# Changes to a helical minibinder against a PIN domain-containing protein

The binder covered a mixed surface on its target, a PIN domain-containing protein from Eggerthellaceae. Target helices presented aromatic and aliphatic side chains among charged ones, and an acidic loop near the C-terminus extended the site. The 90-residue minibinder met this surface mainly with its second and fourth helices.

Target sequence: MNVLFDTNVIIDLWDSSEDFESSFQAVDIALHRGFGACITTPMAPSIVYLLSARKIMSKREAHAAFGKIMDMFELLDVTATDCRLAHEKGKGDFEDDLIAWAAYRHGVDFIVTRNKRDFAKSPVPALAPQEFADIYRPHDLEYETIDWPET

Starting binder sequence: MSEEAKKLKKEIRKLLKRLREVKREGGENARRQAFLIKFELYVIIKELFEKAKSPEEALEIVKEVMAELNGDLNAEERNVMKYAERRAEQ

Here is the predicted structure of the unmutated complex.
Amino acid sequence: MNVLFDTNVIIDLWDSSEDFESSFQAVDIALHRGFGACITTPMAPSIVYLLSARKIMSKREAHAAFGKIMDMFELLDVTATDCRLAHEKGKGDFEDDLIAWAAYRHGVDFIVTRNKRDFAKSPVPALAPQEFADIYRPHDLEYETIDWPET
Amino acid sequence: MSEEAKKLKKEIRKLLKRLREVKREGGENARRQAFLIKFELYVIIKELFEKAKSPEEALEIVKEVMAELNGDLNAEERNVMKYAERRAEQ
């Protein structure tokens, strides 16, 4: 099974406390299941830019973080044919349509995104991070909400 | 064990110590810091499985470092251990 994680889900790993838990669990579950966890090549400059532009980390740290992302996620190529399909068949944001048609060509089974409506017309079904986690979490994987000390 | 595997073992040990420090100290960003350390552990463990002589050797190295930790494993450490166990089966 191959699962594509959209840009905001990847950024959530470093940023949002509200969205962090579900995004992290979705990625963590995909890795534990041995699923192909994927991003696409046009997402790369967006991820690197947004990590620093949103003040999450320095530009140097964002470059290093993307290296770790490539170590863990498969980076799928995107072609001129994907662009033509996104232009011809897309009805929304071109970036999301491009991701969806590239995912389709690569045989991706699900797109994990916080914005399912952006993928409503996608040839690849979309799941919210929590929906993906609820369906695929192994019963022995624990995400206790916690024993963290508050100071 | 190869020099590469020895270096990765030391990195895993260091990251597990940092994980316990972050959990003990707490604070506003402790949860996010702990999850980022887990992500680094997954990256290093994946590399360990690529560099070790066998999946069994890689798993044993992770078990050895986990055994050095004081007390019972916490949920985060158990999940890291489960990740390593699953990679050994692949």

All structures and binding outcomes here came from computation rather than experiment. Each candidate was compared with its parent, the best design at that point.

## p.Arg32His and p.Leu36Met

The candidate with p.Arg32His and p.Leu36Met ranked about level with the parent, which was retained. Both helix 2 positions had rested against target Trp14 and still did, while His32 also reached target Phe20 and Met36 reached target Leu13. Methionine preserved leucine's hydrophobic character, but the added contacts brought no net benefit.

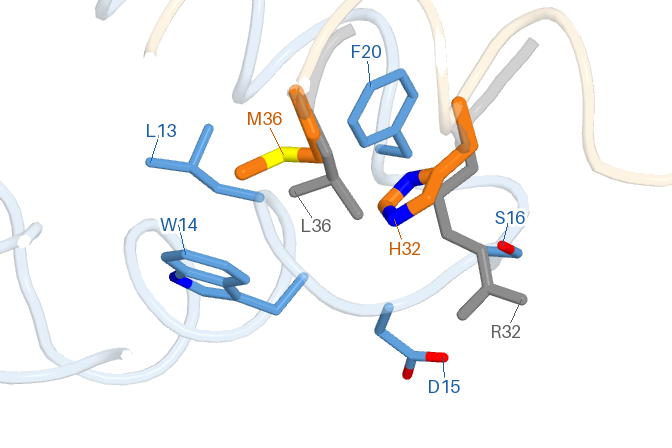
The changes p.Arg32His and p.Leu36Met, with old side chains gray, new ones orange, and target residues including Leu13, Trp14 and Phe20 blue. The close-ups each come from a single predicted structure, whose polar contacts are dashed; the text follows the consensus of the predictions, so the two can differ.

## p.Tyr42His and p.Asn79Phe

Together, p.Tyr42His and p.Asn79Phe scored far below the parent. Binder Tyr42, on helix 2, had hydrogen-bonded to target Asp28, and binder Asn79, on helix 4, to the backbone of target Glu142. The candidate could not be placed reliably, so its contacts were unknown. Phenylalanine cannot supply asparagine's side-chain hydrogen bond, and histidine is shorter than tyrosine, so either change might have removed an anchor.

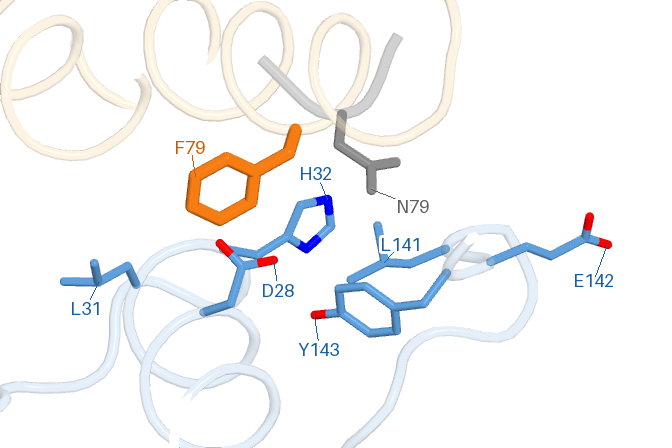
The site of p.Asn79Phe, with target His32, Leu141, Glu142 and Tyr143.

## p.Val43Phe, p.Lys46Ile and p.Arg78Ile

The combination of p.Val43Phe, p.Lys46Ile and p.Arg78Ile was predicted to bind more weakly. On helix 2, Phe43 lay against target Asp71 and Met72, as valine had. The isoleucines found no stable partners, giving up Lys46's hydrogen bond to the target Asp71 backbone and Arg78's salt bridge from helix 4 to target Glu142. The binder also shifted, possibly to accommodate the larger ring.

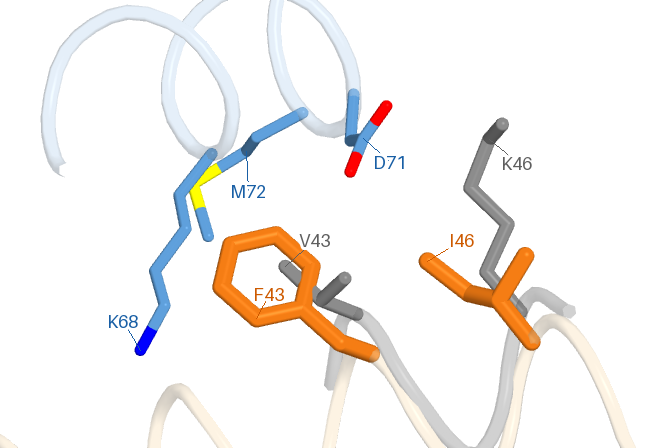
The changes p.Val43Phe and p.Lys46Ile beside target Lys68, Asp71 and Met72.

## p.Phe39Leu and p.Asn79His

With p.Phe39Leu and p.Asn79His, the candidate ranked far higher and became the parent. On helix 2, Phe39 had contacted target Lys68, Met72 and Phe73, whereas Leu39 settled against target Asp28, Leu31 and Met72. On helix 4, His79 kept asparagine's contact with target Leu141 and its hydrogen bond to the Glu142 backbone, although the binder's backbone bond to target His32 disappeared.

Elsewhere, binder Asn29 gained a hydrogen bond to target Ser16. The smaller leucine may have seated helix 2 better, but its contribution could not be separated from histidine's.

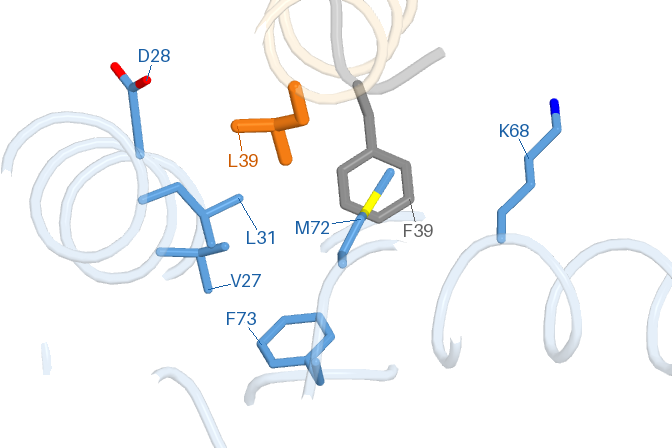
The change p.Phe39Leu among target Asp28, Leu31, Lys68, Met72 and Phe73.

## p.Lys23Asn, p.His79Leu and p.Tyr83Phe

Introducing p.Lys23Asn, p.His79Leu and p.Tyr83Phe was expected to reduce affinity greatly. On helix 1, the short Asn23 lost lysine's contact with target Trp148. Leu79 touched target Leu141 and Tyr143 but could not hydrogen-bond to the Glu142 backbone, while Phe83 stayed on target His32 and added Leu31. The extra hydrophobic contact apparently did not offset the losses, which included the salt bridge from binder Lys38 to target Asp28.

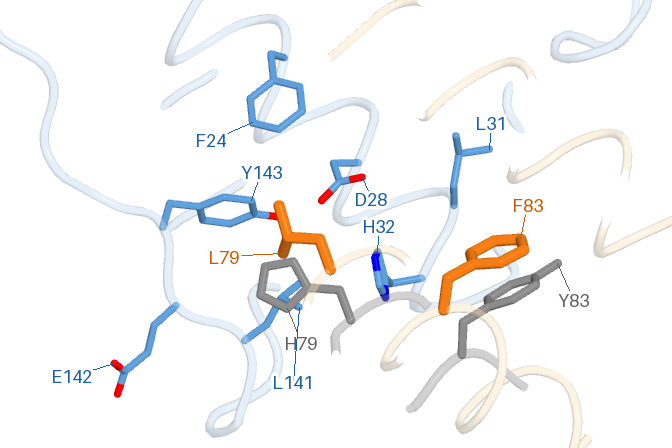
The changes p.His79Leu and p.Tyr83Phe with target Leu31, His32, Leu141, Glu142 and Tyr143.

## p.Glu25Tyr, p.Ala34Gly and p.Leu36Lys

The candidate carrying p.Glu25Tyr, p.Ala34Gly and p.Leu36Lys ranked lower than the parent. Position 25, on helix 1, went from grazing target Thr151 to having no stable contact. Without alanine's methyl group, Gly34 only brushed target Trp148. Leu36 had nestled against target Leu13, Trp14 and Phe24; lysine kept only Trp14, adding a hydrogen bond to its backbone. Thinner nonpolar packing along helix 2 was a plausible cause.

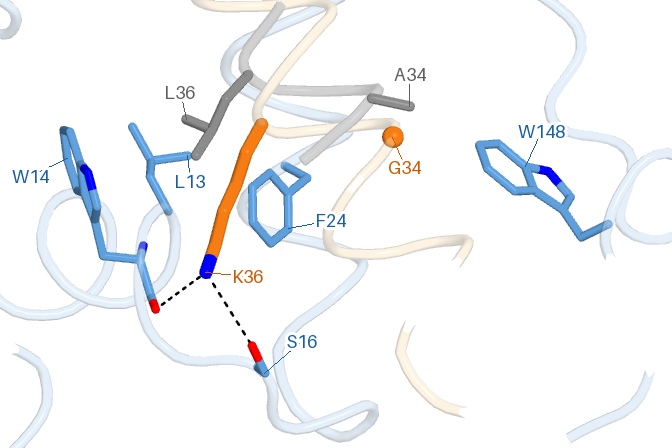
The changes p.Leu36Lys and p.Ala34Gly with target Leu13, Trp14, Phe24 and Trp148.

## p.Asn74Ser and p.His79Asn

Pairing p.Asn74Ser with p.His79Asn gave a candidate that scored below the parent. Binder loop position 74, previously without a stable partner, now skimmed target Asp147. Restoring Asn79 preserved the contact with target Leu141 and the bond to the Glu142 backbone, and binder Arg78 regained its salt bridge to that glutamate. These local contacts did not explain the decline, which hinted at a preference for histidine without excluding a cost from serine.

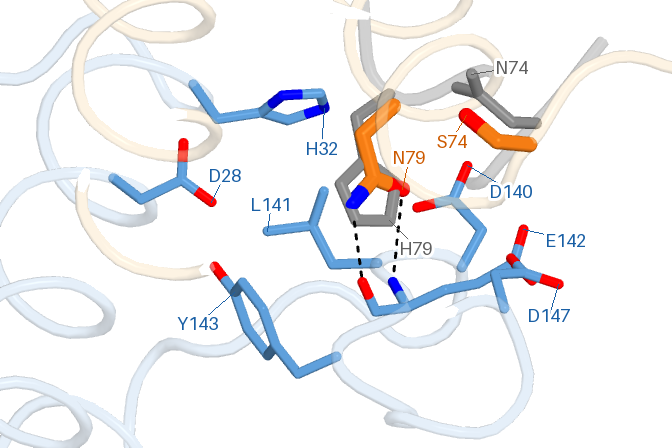
The changes p.His79Asn and p.Asn74Ser with target Leu141, Glu142, Tyr143 and Asp147.

## p.Gly27Leu and p.Leu36Ala

Much weaker binding was predicted for p.Gly27Leu with p.Leu36Ala. Ala36 lost leucine's contacts with target Leu13, Trp14 and Phe24, presumably because a methyl group could not reach them. In the binder loop, Gly27 had lightly touched target Thr151, and Leu27 made no lasting contact. Replacing glycine may also have restricted the turn into helix 2, where Asn29 lost its bond to target Ser16.

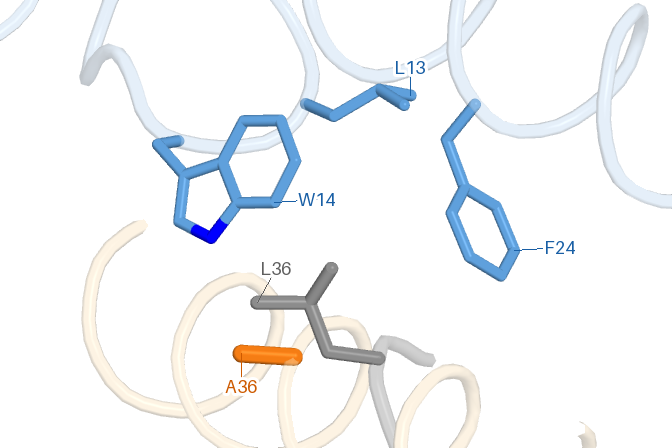
The change p.Leu36Ala opposite target Leu13, Trp14 and Phe24.

## p.Leu36Tyr, p.Leu39Lys and p.Arg86Lys

The set of p.Leu36Tyr, p.Leu39Lys and p.Arg86Lys ranked far worse. Tyr36 no longer engaged the hydrophobic patch that leucine had covered. Lys39 retained contact with target Leu31 and Met72 but brought a charge to these nonpolar partners. On helix 4, Arg86 had only grazed target His32 and Arg33, and Lys86 placed its positive charge close to the latter. Any of these could have hurt, as could the lost hydrogen bond between binder Tyr42 and target Asp28.

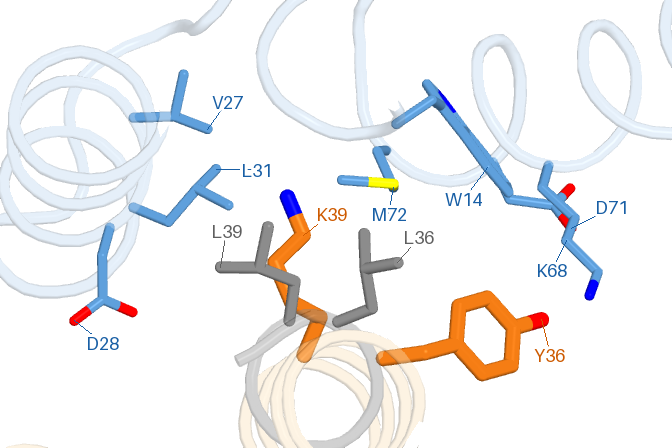
The changes p.Leu39Lys and p.Leu36Tyr with target Trp14, Asp28, Leu31 and Met72.

## p.Tyr83Leu and p.Arg86Gln

The helix 4 changes p.Tyr83Leu and p.Arg86Gln were expected to reduce affinity. Leu83 leaned on target His32 as tyrosine had, and Gln86 turned a marginal contact with that histidine into a hydrogen bond. The contacts alone offered no explanation, although an aromatic ring at binder position 83 may have suited the histidine better.

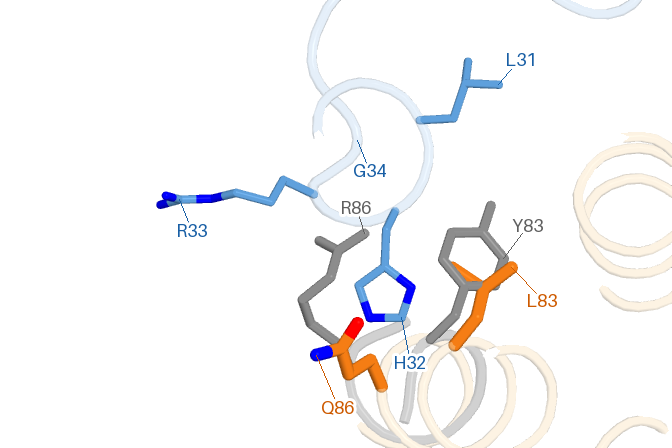
The changes p.Arg86Gln and p.Tyr83Leu near target Leu31, His32 and Arg33.

## p.Glu28Lys, p.Phe35Gly and p.Lys82Leu

The candidate with p.Glu28Lys, p.Phe35Gly and p.Lys82Leu was predicted to bind much more tightly, and all three changes were carried forward. In the binder loop, Lys28 brushed target Ser16, where glutamate had made no stable contact. On helix 4, Leu82 lay against target Asp140, as lysine had.

On helix 2, Gly35 gave up most of phenylalanine's contact with target Phe24, while binder Arg31 gained packing against target Phe20 and Phe24. Removing the ring may have made room for the arginine, despite glycine's usual cost to helix stability. None of these changes was tested alone, so the credit remained shared.

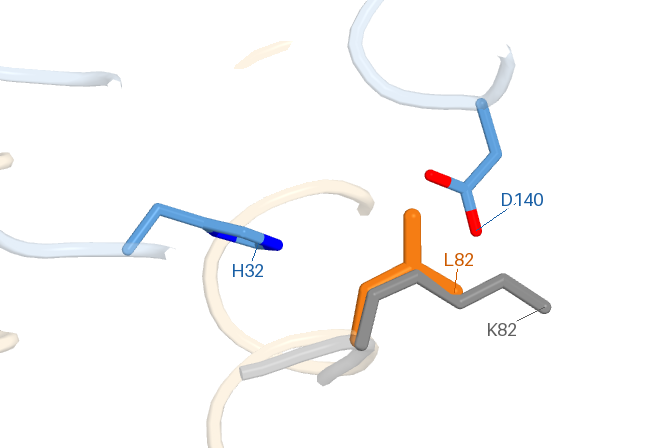
The change p.Lys82Leu with target His32 and Asp140.

## p.Arg24Tyr, p.Leu39Arg and p.Leu82His

Against the new parent, p.Arg24Tyr, p.Leu39Arg and p.Leu82His ranked far lower. No dependable model of the complex emerged. In the parent, Arg24 on helix 1 had only skimmed target Pro149 and Leu82 had touched target Asp140, but Leu39 had sat among target Leu13, Phe24, Val27, Asp28, Leu31 and Met72. A large charged group in that mostly hydrophobic pocket seemed the likeliest problem.

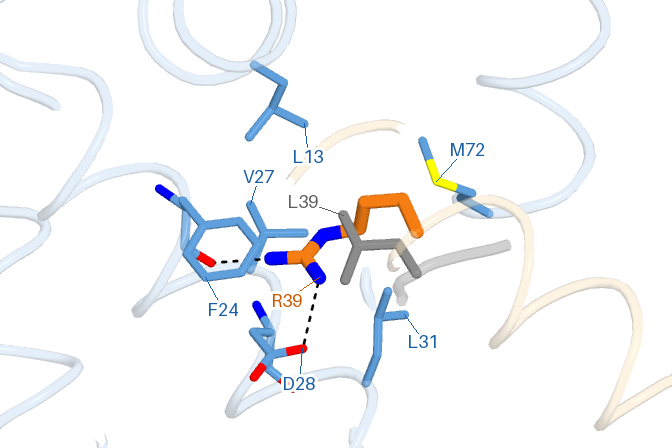
The site of p.Leu39Arg, with target Leu13, Phe24, Val27, Asp28, Leu31 and Met72.

## p.Leu39Val, p.Ala75Met and p.Glu76Tyr

Combining p.Leu39Val, p.Ala75Met and p.Glu76Tyr produced a candidate that scored far below the parent. The shorter Val39 kept target Phe24, Leu31 and Met72 but lost Leu13, Val27 and Asp28. On helix 4, Met75 added target Tyr143 to alanine's contact with Glu144, and Tyr76 pressed against target Phe24 and Trp148, the latter only grazed by glutamate. These additions either failed to compensate for an underfilled pocket or carried costs of their own.

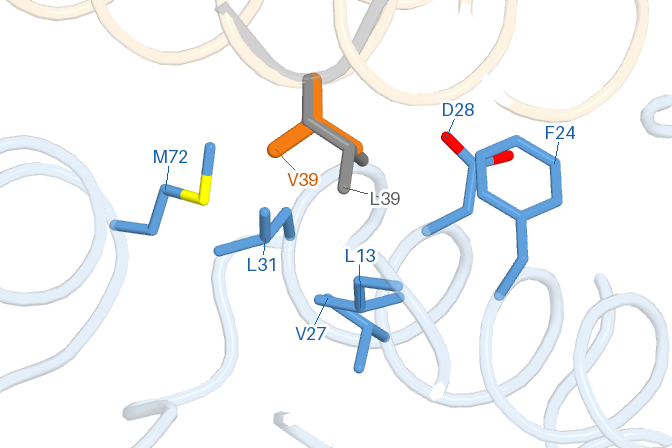
The change p.Leu39Val among target Leu13, Phe24, Val27, Leu31 and Met72.

## p.Glu40Phe and p.Leu82Tyr

Predicted binding was essentially unchanged by p.Glu40Phe and p.Leu82Tyr, and the parent stayed. On helix 2, Phe40 gave up the salt bridge to target Lys68 but still lay against that residue and also reached Met72. Tyr82 kept leucine's contact with target Asp140. The salt bridge therefore looked replaceable, perhaps because nonpolar contact made up for it.

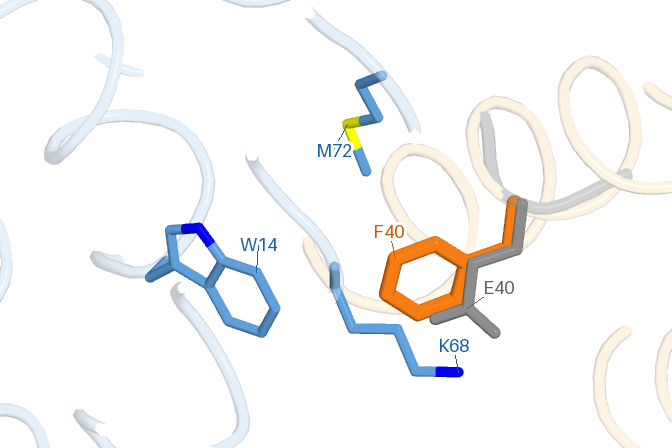
The change p.Glu40Phe with target Trp14, Lys68 and Met72.

## p.Lys23Arg and p.Arg86Glu

The pair p.Lys23Arg and p.Arg86Glu scored about the same as the parent and was not kept. Arg23 maintained the contact with target Trp148 and added a salt bridge to Glu144. Arg86 had hydrogen-bonded to target His32, touched Pro138 and formed a salt bridge with Asp140; Glu86 instead put a negative charge near that aspartate. A gain and a loss may have cancelled, or both sites may have mattered little.

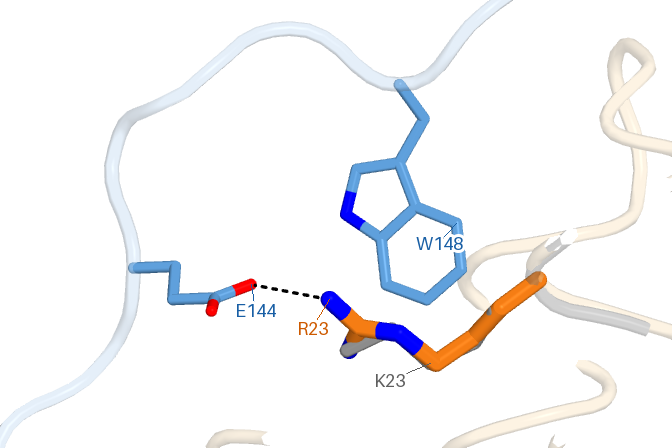
The change p.Lys23Arg beside target Glu144 and Trp148.

## p.Lys38Arg and p.Leu39Trp

A large reduction in affinity was expected from p.Lys38Arg and p.Leu39Trp. Arg38 preserved the salt bridge to target Asp28 while its packing moved to Phe24. Trp39 retained all of leucine's partners and added a hydrogen bond to target Asp28. However, binder Arg32 and Leu36 lost contact with target Leu13, and binder Asn29 lost its bond to target Ser16, suggesting that the bulkier pair displaced the start of helix 2.

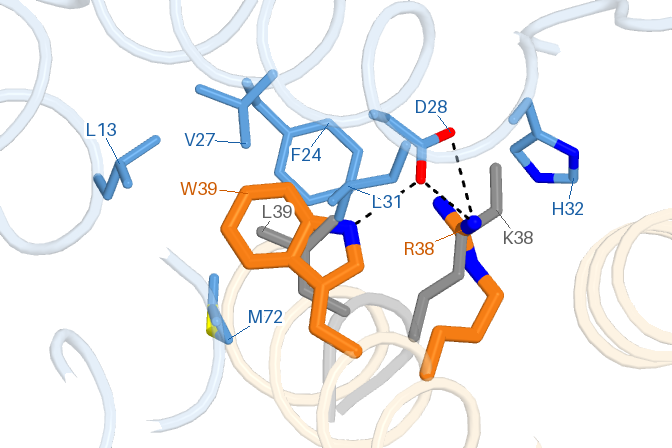
The changes p.Leu39Trp and p.Lys38Arg with target Leu13, Phe24, Asp28, Leu31 and Met72.

## p.Arg32Val, p.Leu39Ile and p.His79Glu

With p.Arg32Val, p.Leu39Ile and p.His79Glu, the candidate ranked much worse. Val32 still touched target Trp14, Ser16 and Phe20 but lost arginine's reach to Leu13 and Asp15 and its hydrogen bond to Ser16. Ile39 shed the same contacts that valine had at that position, suggesting that branching near the backbone fitted poorly. Glu79 lost the bond to the target Glu142 backbone and sat near the like charge of target Asp28.

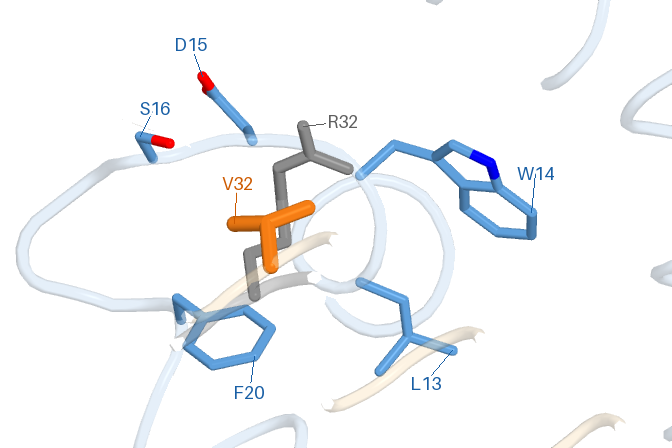
The change p.Arg32Val with target Leu13, Trp14, Asp15, Ser16 and Phe20.

## The final design: p.Glu28Lys, p.Phe35Gly, p.Phe39Leu, p.Asn79His and p.Lys82Leu

The best design carried these five changes. It ranked far higher than the starting binder, and its interface was modelled with confidence.

Final binder sequence: MSEEAKKLKKEIRKLLKRLREVKREGGKNARRQAGLIKLELYVIIKELFEKAKSPEEALEIVKEVMAELNGDLNAEERHVMLYAERRAEQ

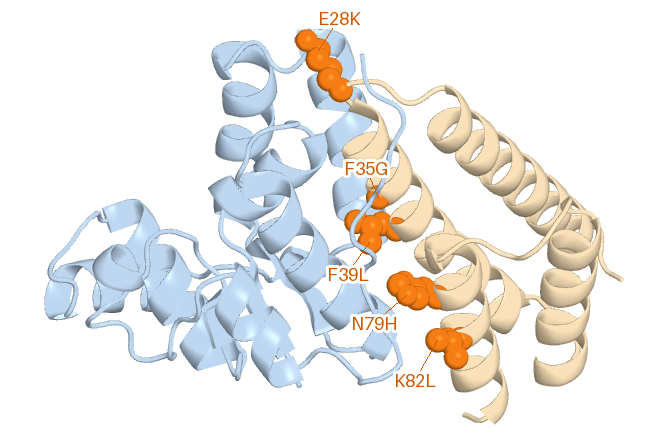
The whole final complex, with the target pale blue, the binder pale orange and side chains that differ from the start as orange spheres.

## What the predictions favored against this target

Because changes always came in groups, these preferences were inferred. On binder helix 2, the predictions favored leucine at 39, in the pocket around target Phe24, Leu31 and Met72, and a medium-sized hydrophobic residue, leucine or methionine, at 36 against target Leu13 and Trp14. Polar contacts framed this core, with binder Lys38 and Tyr42 engaging target Asp28 and binder Asn29 and Arg32 engaging target Ser16. Glycine at 35 accompanied closer packing of binder Arg31 on the target's aromatic rings, while binder Lys23, Ala30 and Ala34 covered target Trp148.

On helix 4, the predictions favored a hydrogen-bond donor at 79, preferably histidine, for the target Glu142 backbone, and possibly tyrosine at 83 against target His32. Binder positions 40, 82 and 86 appeared more tolerant.

The choices to avoid were charged, aromatic or beta-branched residues at binder position 39; alanine, lysine or tyrosine at 36; and nonpolar or acidic residues at 79. Extra contacts elsewhere did not rescue candidates that disturbed the favored fit at these positions.